# Designing a minibinder for a universal stress protein

The binder covers a largely nonpolar stretch of helical surface, along with neighbouring loops, on a universal stress protein family member from Modestobacter roseus.

Target sequence: MPAPSLLRVRRSSPVQPPEAAGPPPPGARRRLLAVVLDETDLDTLLPPAIAAAVLDDRPLTVAVLRPSPGWTIDAALVAALAVESERVTGQLTARAGARVRAAGLEPHVVVHHVRGLRGRRRATALTRALREVARRYDAEPIVRPLP

Starting minibinder, 68 residues: SLEELIEEYIKNNPDDRNGFVYDLLIAYMKLKGVKSYRELSEEERREFIRGAKEGMKKYWGIDYDELQ

Structure prediction before any mutation:
Amino acid sequence: MPAPSLLRVRRSSPVQPPEAAGPPPPGARRRLLAVVLDETDLDTLLPPAIAAAVLDDRPLTVAVLRPSPGWTIDAALVAALAVESERVTGQLTARAGARVRAAGLEPHVVVHHVRGLRGRRRATALTRALREVARRYDAEPIVRPLP
Amino acid sequence: SLEELIEEYIKNNPDDRNGFVYDLLIAYMKLKGVKSYRELSEEERREFIRGAKEGMKKYWGIDYDELQ
């Protein structure tokens, strides 16, 4: 098996659970989308996003954005970084779900891996990721400050 | 009552509007003895939404419906 094919093995499940696979009916309120990068966002961005979902009576999707792994030839380092990255992803996802559930909303938390999140073009990478996640889940990004 | 919860939040957090609606919701759900917003009756949900919007306007001058 060629090494590029192994590196491109894309048989792993998609990162987005297809909870809302079908198109929404006409007139259905679109989902709201909140993005979470770290624990600070859980405390500062998520409560206002949950509030918006309640006030607007709209479903909420929380997208946990994680950096895509970079290239390296050190297999032991790659494995260690993957384990740590999975641990962090799991914590953010669980805590985001817990906050949504505490408000009594149905949690819908997805993970999206973003290229360039650690580079000098971080803002561009975030904007692209936001647009892709919004399109994928047919969701409206929350961009206004809320109480 | 919801009004009492709002007044208590403002008294204890006069400058913290960011968590107002979320924390008020948690407190209201505890007051009503429910674990889910959807377990509130439709009337209770409407009461909460109205009170939260009125509180935002009264204490911070925010008209939530105009933010749309």

All structures and effects on binding here come from computer prediction, not measurement. Each trial alters the working design, meaning the best one so far. Substitutions are always in the binder.

## The binder's second helix

Which direction does binding move with histidine in place of Phe20, in helix 2?

Result: Downward, in the prediction. Phe20 has no steady contact with the target, yet the histidine variant cannot be docked reliably. The contacts do not explain the loss.

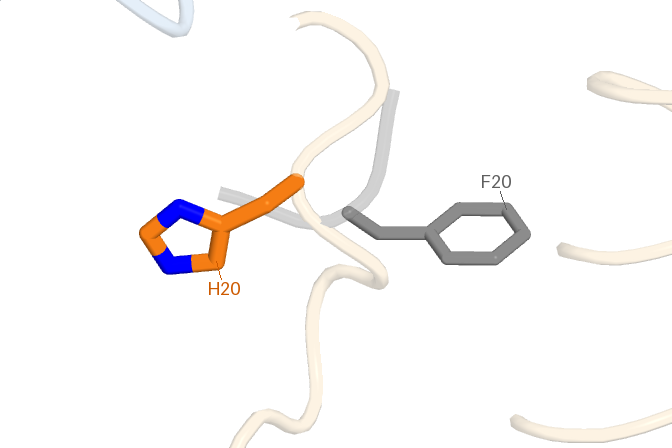
Histidine in place of Phe20, with no target residue near enough to draw; close-ups show old side chains in gray, new ones in orange and target residues in blue. The close-ups each come from a single predicted structure, whose polar contacts are dashed; the text follows the consensus of the predictions, so the two can differ.

With aspartate in place of Tyr22, how does the binder compare with the working design?

Result: It is predicted to bind far worse. Tyr22 lies against the target's Pro47, Ile50 and Ala103 and hydrogen-bonds to the backbone of Arg99. The variant has no dependable placement, probably because a short, charged side chain can neither cover that nonpolar patch nor reach the backbone.

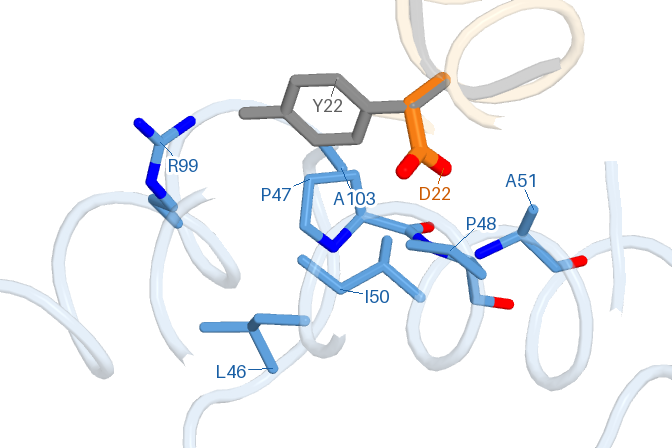
Aspartate in place of Tyr22, overlaid on the earlier pose near target Pro47, Ile50, Arg99 and Ala103.

What would you expect from leucine in place of Phe20?

Result: Expect much weaker binding. Leucine keeps the position nonpolar, but the complex is again uncertain. Since histidine also loses ground, the phenyl ring may support the binder's own fold.

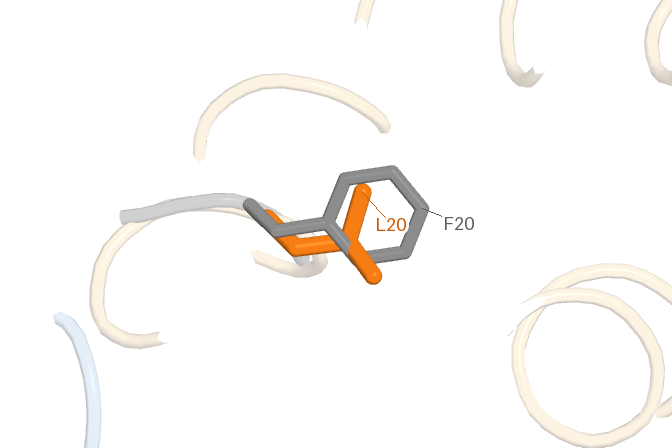
Leucine in place of Phe20, with no target residue close enough to show.

What consequence follows from leucine in place of Val21 and arginine in place of Lys53, in helices 2 and 3?

Result: Predicted binding becomes much weaker. Val21 rests on target Ala51 and Leu55, while Lys53 only grazes Leu55. No clear binding arrangement emerges. Leucine may crowd a close fit, but the two effects cannot be separated.

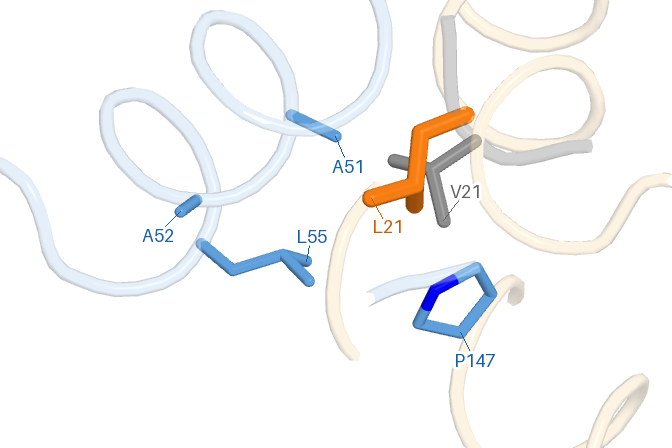
Leucine in place of Val21, overlaid on the earlier pose beside target Ala51, Ala52 and Leu55.

## The rim and the binder's tail

Which way does binding move with aspartate in place of Asn18, in helix 2, and glutamate in place of Leu67, in the tail?

Result: Nowhere; the prediction stays about flat. Asn18's hydrogen bond to the backbone of target Thr44 gives way to glancing contacts, and Glu67 loses leucine's faint touch on target Arg144 and Leu146. Binder Phe20, Val21 and Trp60 gain contact with the target's Pro147, while binder Arg38 loses its salt bridge to Asp57. These changes may cancel, and the working design stays.

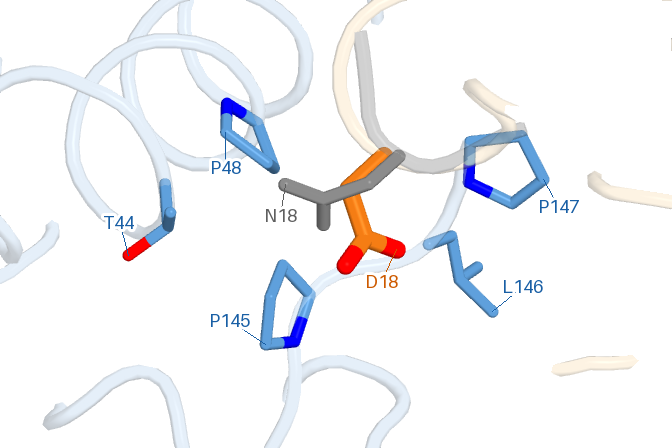
Aspartate in place of Asn18, with the old binder overlaid on the new pose near target Thr44, Pro48 and Pro147.

With proline in place of Lys53 and histidine in place of the tail's Tyr64, how does the binder compare?

Result: Its modelled binding is far worse. Tyr64 contacts target Leu55, Asp56 and Leu146 and hydrogen-bonds to Asp56, whereas the variant finds no trustworthy position. Proline could disrupt helix 3, and histidine offers less nonpolar surface, so either might be responsible.

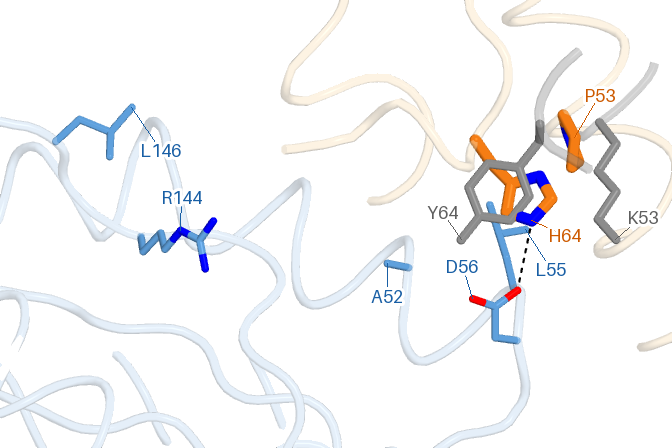
Histidine in place of Tyr64 and proline in place of Lys53, near target Leu55, Asp56 and Leu146.

## The middle loop and its flanking helices

What would you expect from isoleucine in place of Tyr37, in the loop between helices 2 and 3?

Result: Expect stronger binding. Both side chains sit against target Val54, a natural partner for a branched hydrocarbon. The salt bridge to target Asp57 passes from binder Arg38 to Arg45, so the gain may involve a wider adjustment. Ile37 enters the working design.

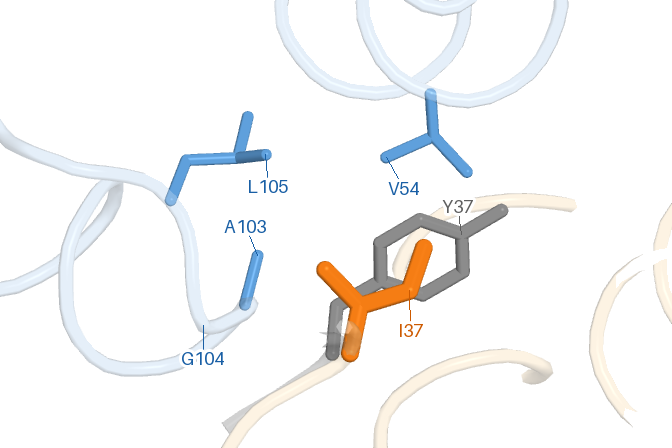
Isoleucine in place of Tyr37, beside target Val54, Ala103 and Gly104.

What consequence does phenylalanine in place of Asn18 have?

Result: Computed binding becomes stronger. Asparagine touches target Pro48 and hydrogen-bonds to the Thr44 backbone. The ring gives up that bond but spans Pro48 and Leu146, and covering them plausibly repays the loss. Binder Arg17 gains a hydrogen bond to the backbone of target Pro147, binder Ile62 reaches Leu146, and Leu67 meets Pro147 as Met56 leaves it. Phe18 is carried forward.

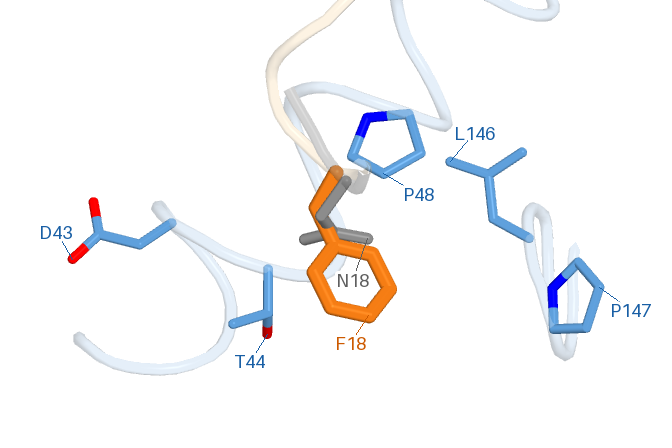
Phenylalanine in place of Asn18, among target Thr44, Pro48, Leu146 and Pro147.

Which direction does binding take with tyrosine in place of Ile26, in helix 2, and alanine in place of Leu67?

Result: Steeply downward, by prediction. Ile26 leans on target Ala102 and Leu67 on Pro147, and the variant's placement is unresolved. Tyrosine may be too bulky or alanine too small; this pair cannot tell us which.

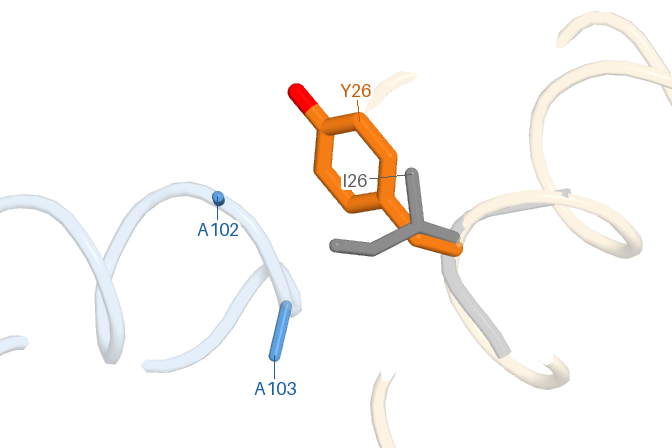
Tyrosine in place of Ile26, overlaid on the earlier pose by target Ala102 and Ala103.

With tyrosine in place of Ile37 and leucine in place of Ile49, in helix 3, how does the binder compare?

Result: It is predicted to bind far better. The binder shifts, and Tyr37 now covers target Leu55 as well as Val54. Leu49 keeps isoleucine's contact with Leu55, binder Phe48 joins them, and Arg38 regains its salt bridge to target Asp57. Contacts lapse between binder Phe18, Val21 and Leu25 and target Pro48, Leu55 and Ala103, respectively.

A better nonpolar fit around Leu55 may explain the gain. Isoleucine beat tyrosine earlier, so the preference at 37 may depend on its surroundings, but neither substitution is tested alone here. Both enter the working design.

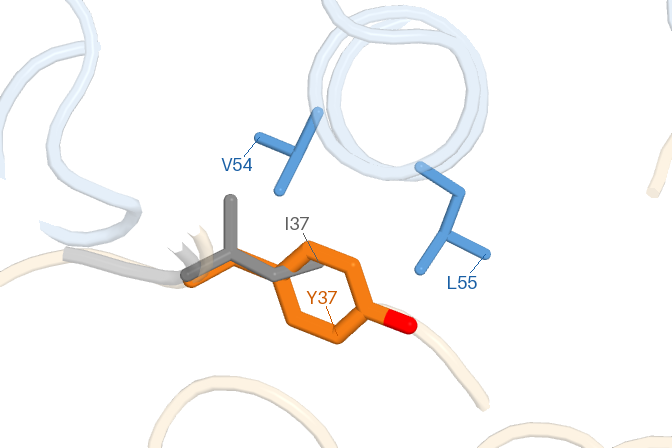
Tyrosine in place of Ile37, with the old binder overlaid on the new pose at target Val54 and Leu55.

## The target's helical face and chain ends

What would you expect from tryptophan in place of Arg17, in helix 2?

Result: Expect much weaker binding. Arg17 hydrogen-bonds to the backbone of target Pro147, and with tryptophan the docking becomes unreliable. A rigid, bulky ring probably cannot mimic arginine's long, flexible hydrogen-bond donor.

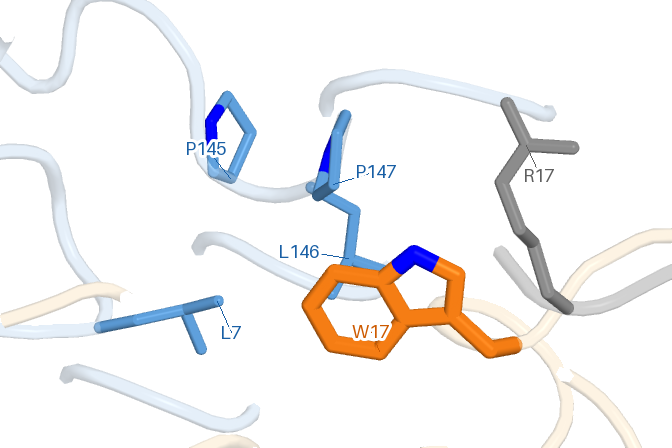
Tryptophan in place of Arg17, overlaid on the earlier pose near target Leu7, Leu146 and Pro147.

What follows from tryptophan in place of Tyr22 and isoleucine in place of Leu49?

Result: Modelled binding becomes much weaker. Tyr22 nestles among target Pro47, Ile50, Arg99 and Ala103, and Leu49 touches Leu55. The variant has no settled position. Tryptophan lacks the hydroxyl suited to the Arg99 backbone, and isoleucine undoes part of the pair just adopted, so the blame cannot be assigned.

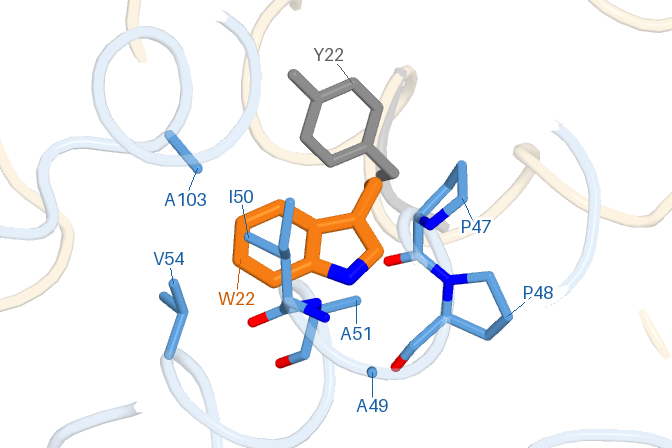
Tryptophan in place of Tyr22, overlaid on the earlier pose near target Pro47, Ile50 and Ala103.

Which way does binding move with alanine in place of Leu67, on its own?

Result: Sharply downward, as computed. Leu67 now lies along target Leu7, Arg8 and Val9. Alanine is probably too short to cover them, and the complex becomes uncertain. Glutamate may have been tolerated earlier because leucine then made so little contact.

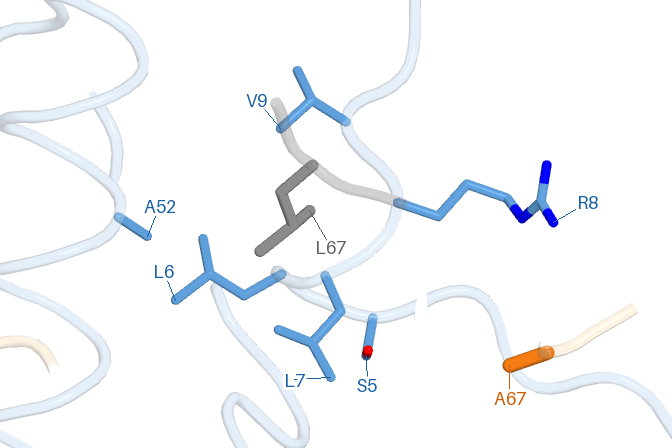
Alanine in place of Leu67, overlaid on the earlier pose beside target Leu7, Arg8 and Val9.

With lysine in place of Phe18, how does the binder compare?

Result: It is expected to bind far worse. Phenylalanine touches target Thr44 and Leu146, while lysine keeps only Thr44. The Arg17 hydrogen bond disappears, as do the contacts of binder Tyr22 with Ala103 and Tyr64 with Leu55, although Met56 gains target Pro147. The ring seems to brace the surrounding interface.

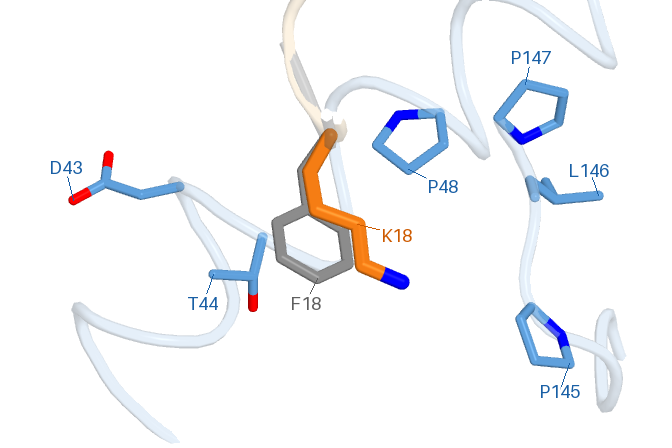
Lysine in place of Phe18, near target Thr44, Pro48 and Leu146.

What would you expect from tyrosine in place of Arg17 and alanine in place of Phe18?

Result: Expect much weaker binding. The pair removes both the arginine that bonds to target Pro147 and the ring that covers Leu146, and no credible docking remains. Either loss could suffice, given the single substitutions at these positions.

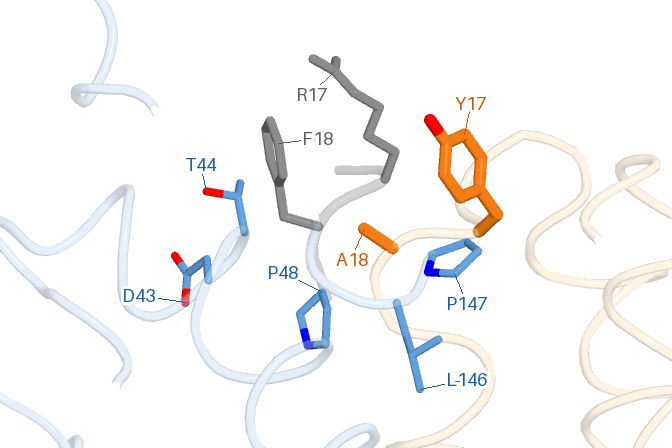
Tyrosine in place of Arg17 and alanine in place of Phe18, near target Thr44, Leu146 and Pro147.

What consequence does tyrosine in place of Ile62, in the loop after helix 3, have?

Result: Predicted binding becomes much weaker. Ile62 sits against target Pro147, and the tyrosine variant cannot be placed with assurance. The larger ring may not fit there.

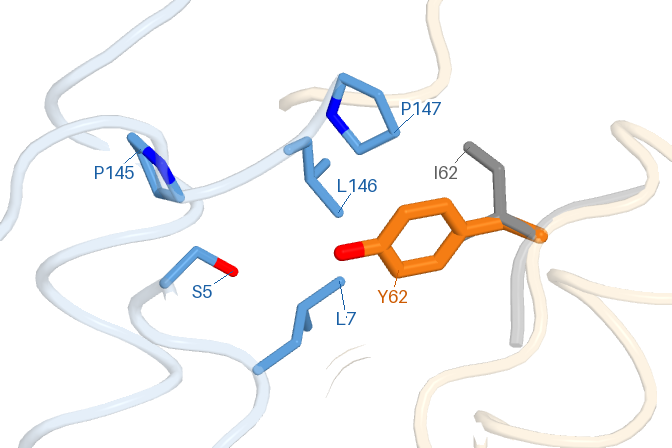
Tyrosine in place of Ile62, overlaid on the earlier pose near target Leu7, Leu146 and Pro147.

Which direction does binding move with aspartate in place of Phe18 and alanine in place of Leu67?

Result: Far downward, in the model. Asp18 touches target Thr44 and Pro48 but not Leu146, and Ala67 lets go of Leu7, Arg8 and Val9. The binder shifts, and its Tyr22 loses target Ala103. Ala67 is already costly alone, so aspartate's share is unclear.

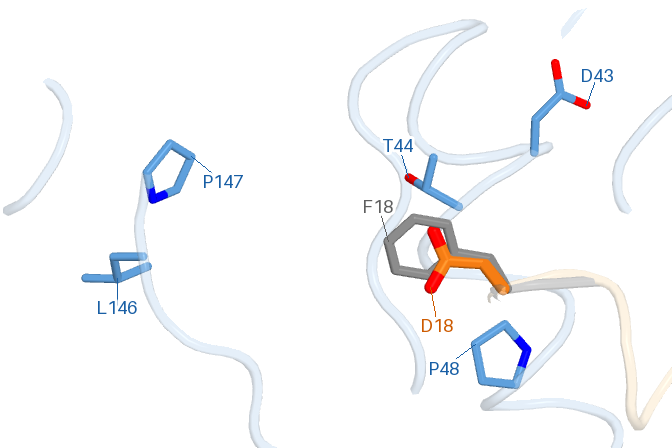
Aspartate in place of Phe18, near target Thr44, Pro48 and Leu146.

## The whole interface

The best design overall has phenylalanine in place of Asn18 and leucine in place of Ile49, with Tyr37 restored. Its interface is confidently modelled, and it is predicted to bind far better than the starting design.

Final sequence: SLEELIEEYIKNNPDDRFGFVYDLLIAYMKLKGVKSYRELSEEERREFLRGAKEGMKKYWGIDYDELQ

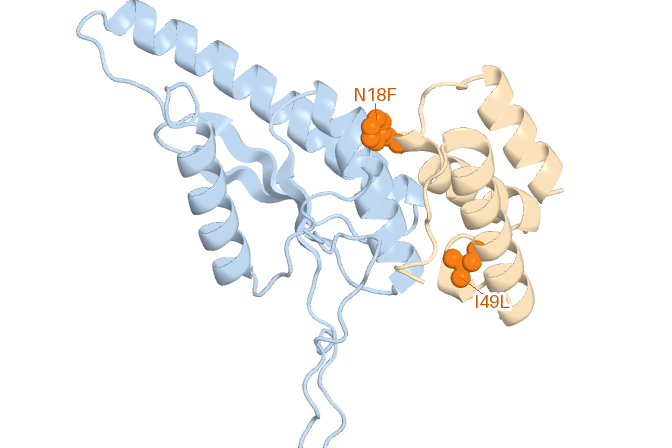
The final complex, with the target in pale blue, the binder in pale orange and side chains that differ from the start as orange spheres.

The predictions favor close nonpolar contact around the target's Val54 and Leu55, supplied by binder Tyr37, Phe48 and Leu49, with Arg38 pairing with Asp57 alongside. They favor tyrosine at binder position 22, against the target's Pro47, Ile50 and Arg99. At the target's chain ends, they favor a long hydrogen-bond donor at binder position 17, a phenyl ring at 18, a branched hydrocarbon at 62 and leucine at 67. Tyr64 also lies here, though it is never changed alone.

The predictions argue against aromatic rings at 17, tyrosine at 62, aspartate at 22, lysine for Phe18 and alanine at 67. They also discourage replacing Phe20, even though it makes no steady contact with the target.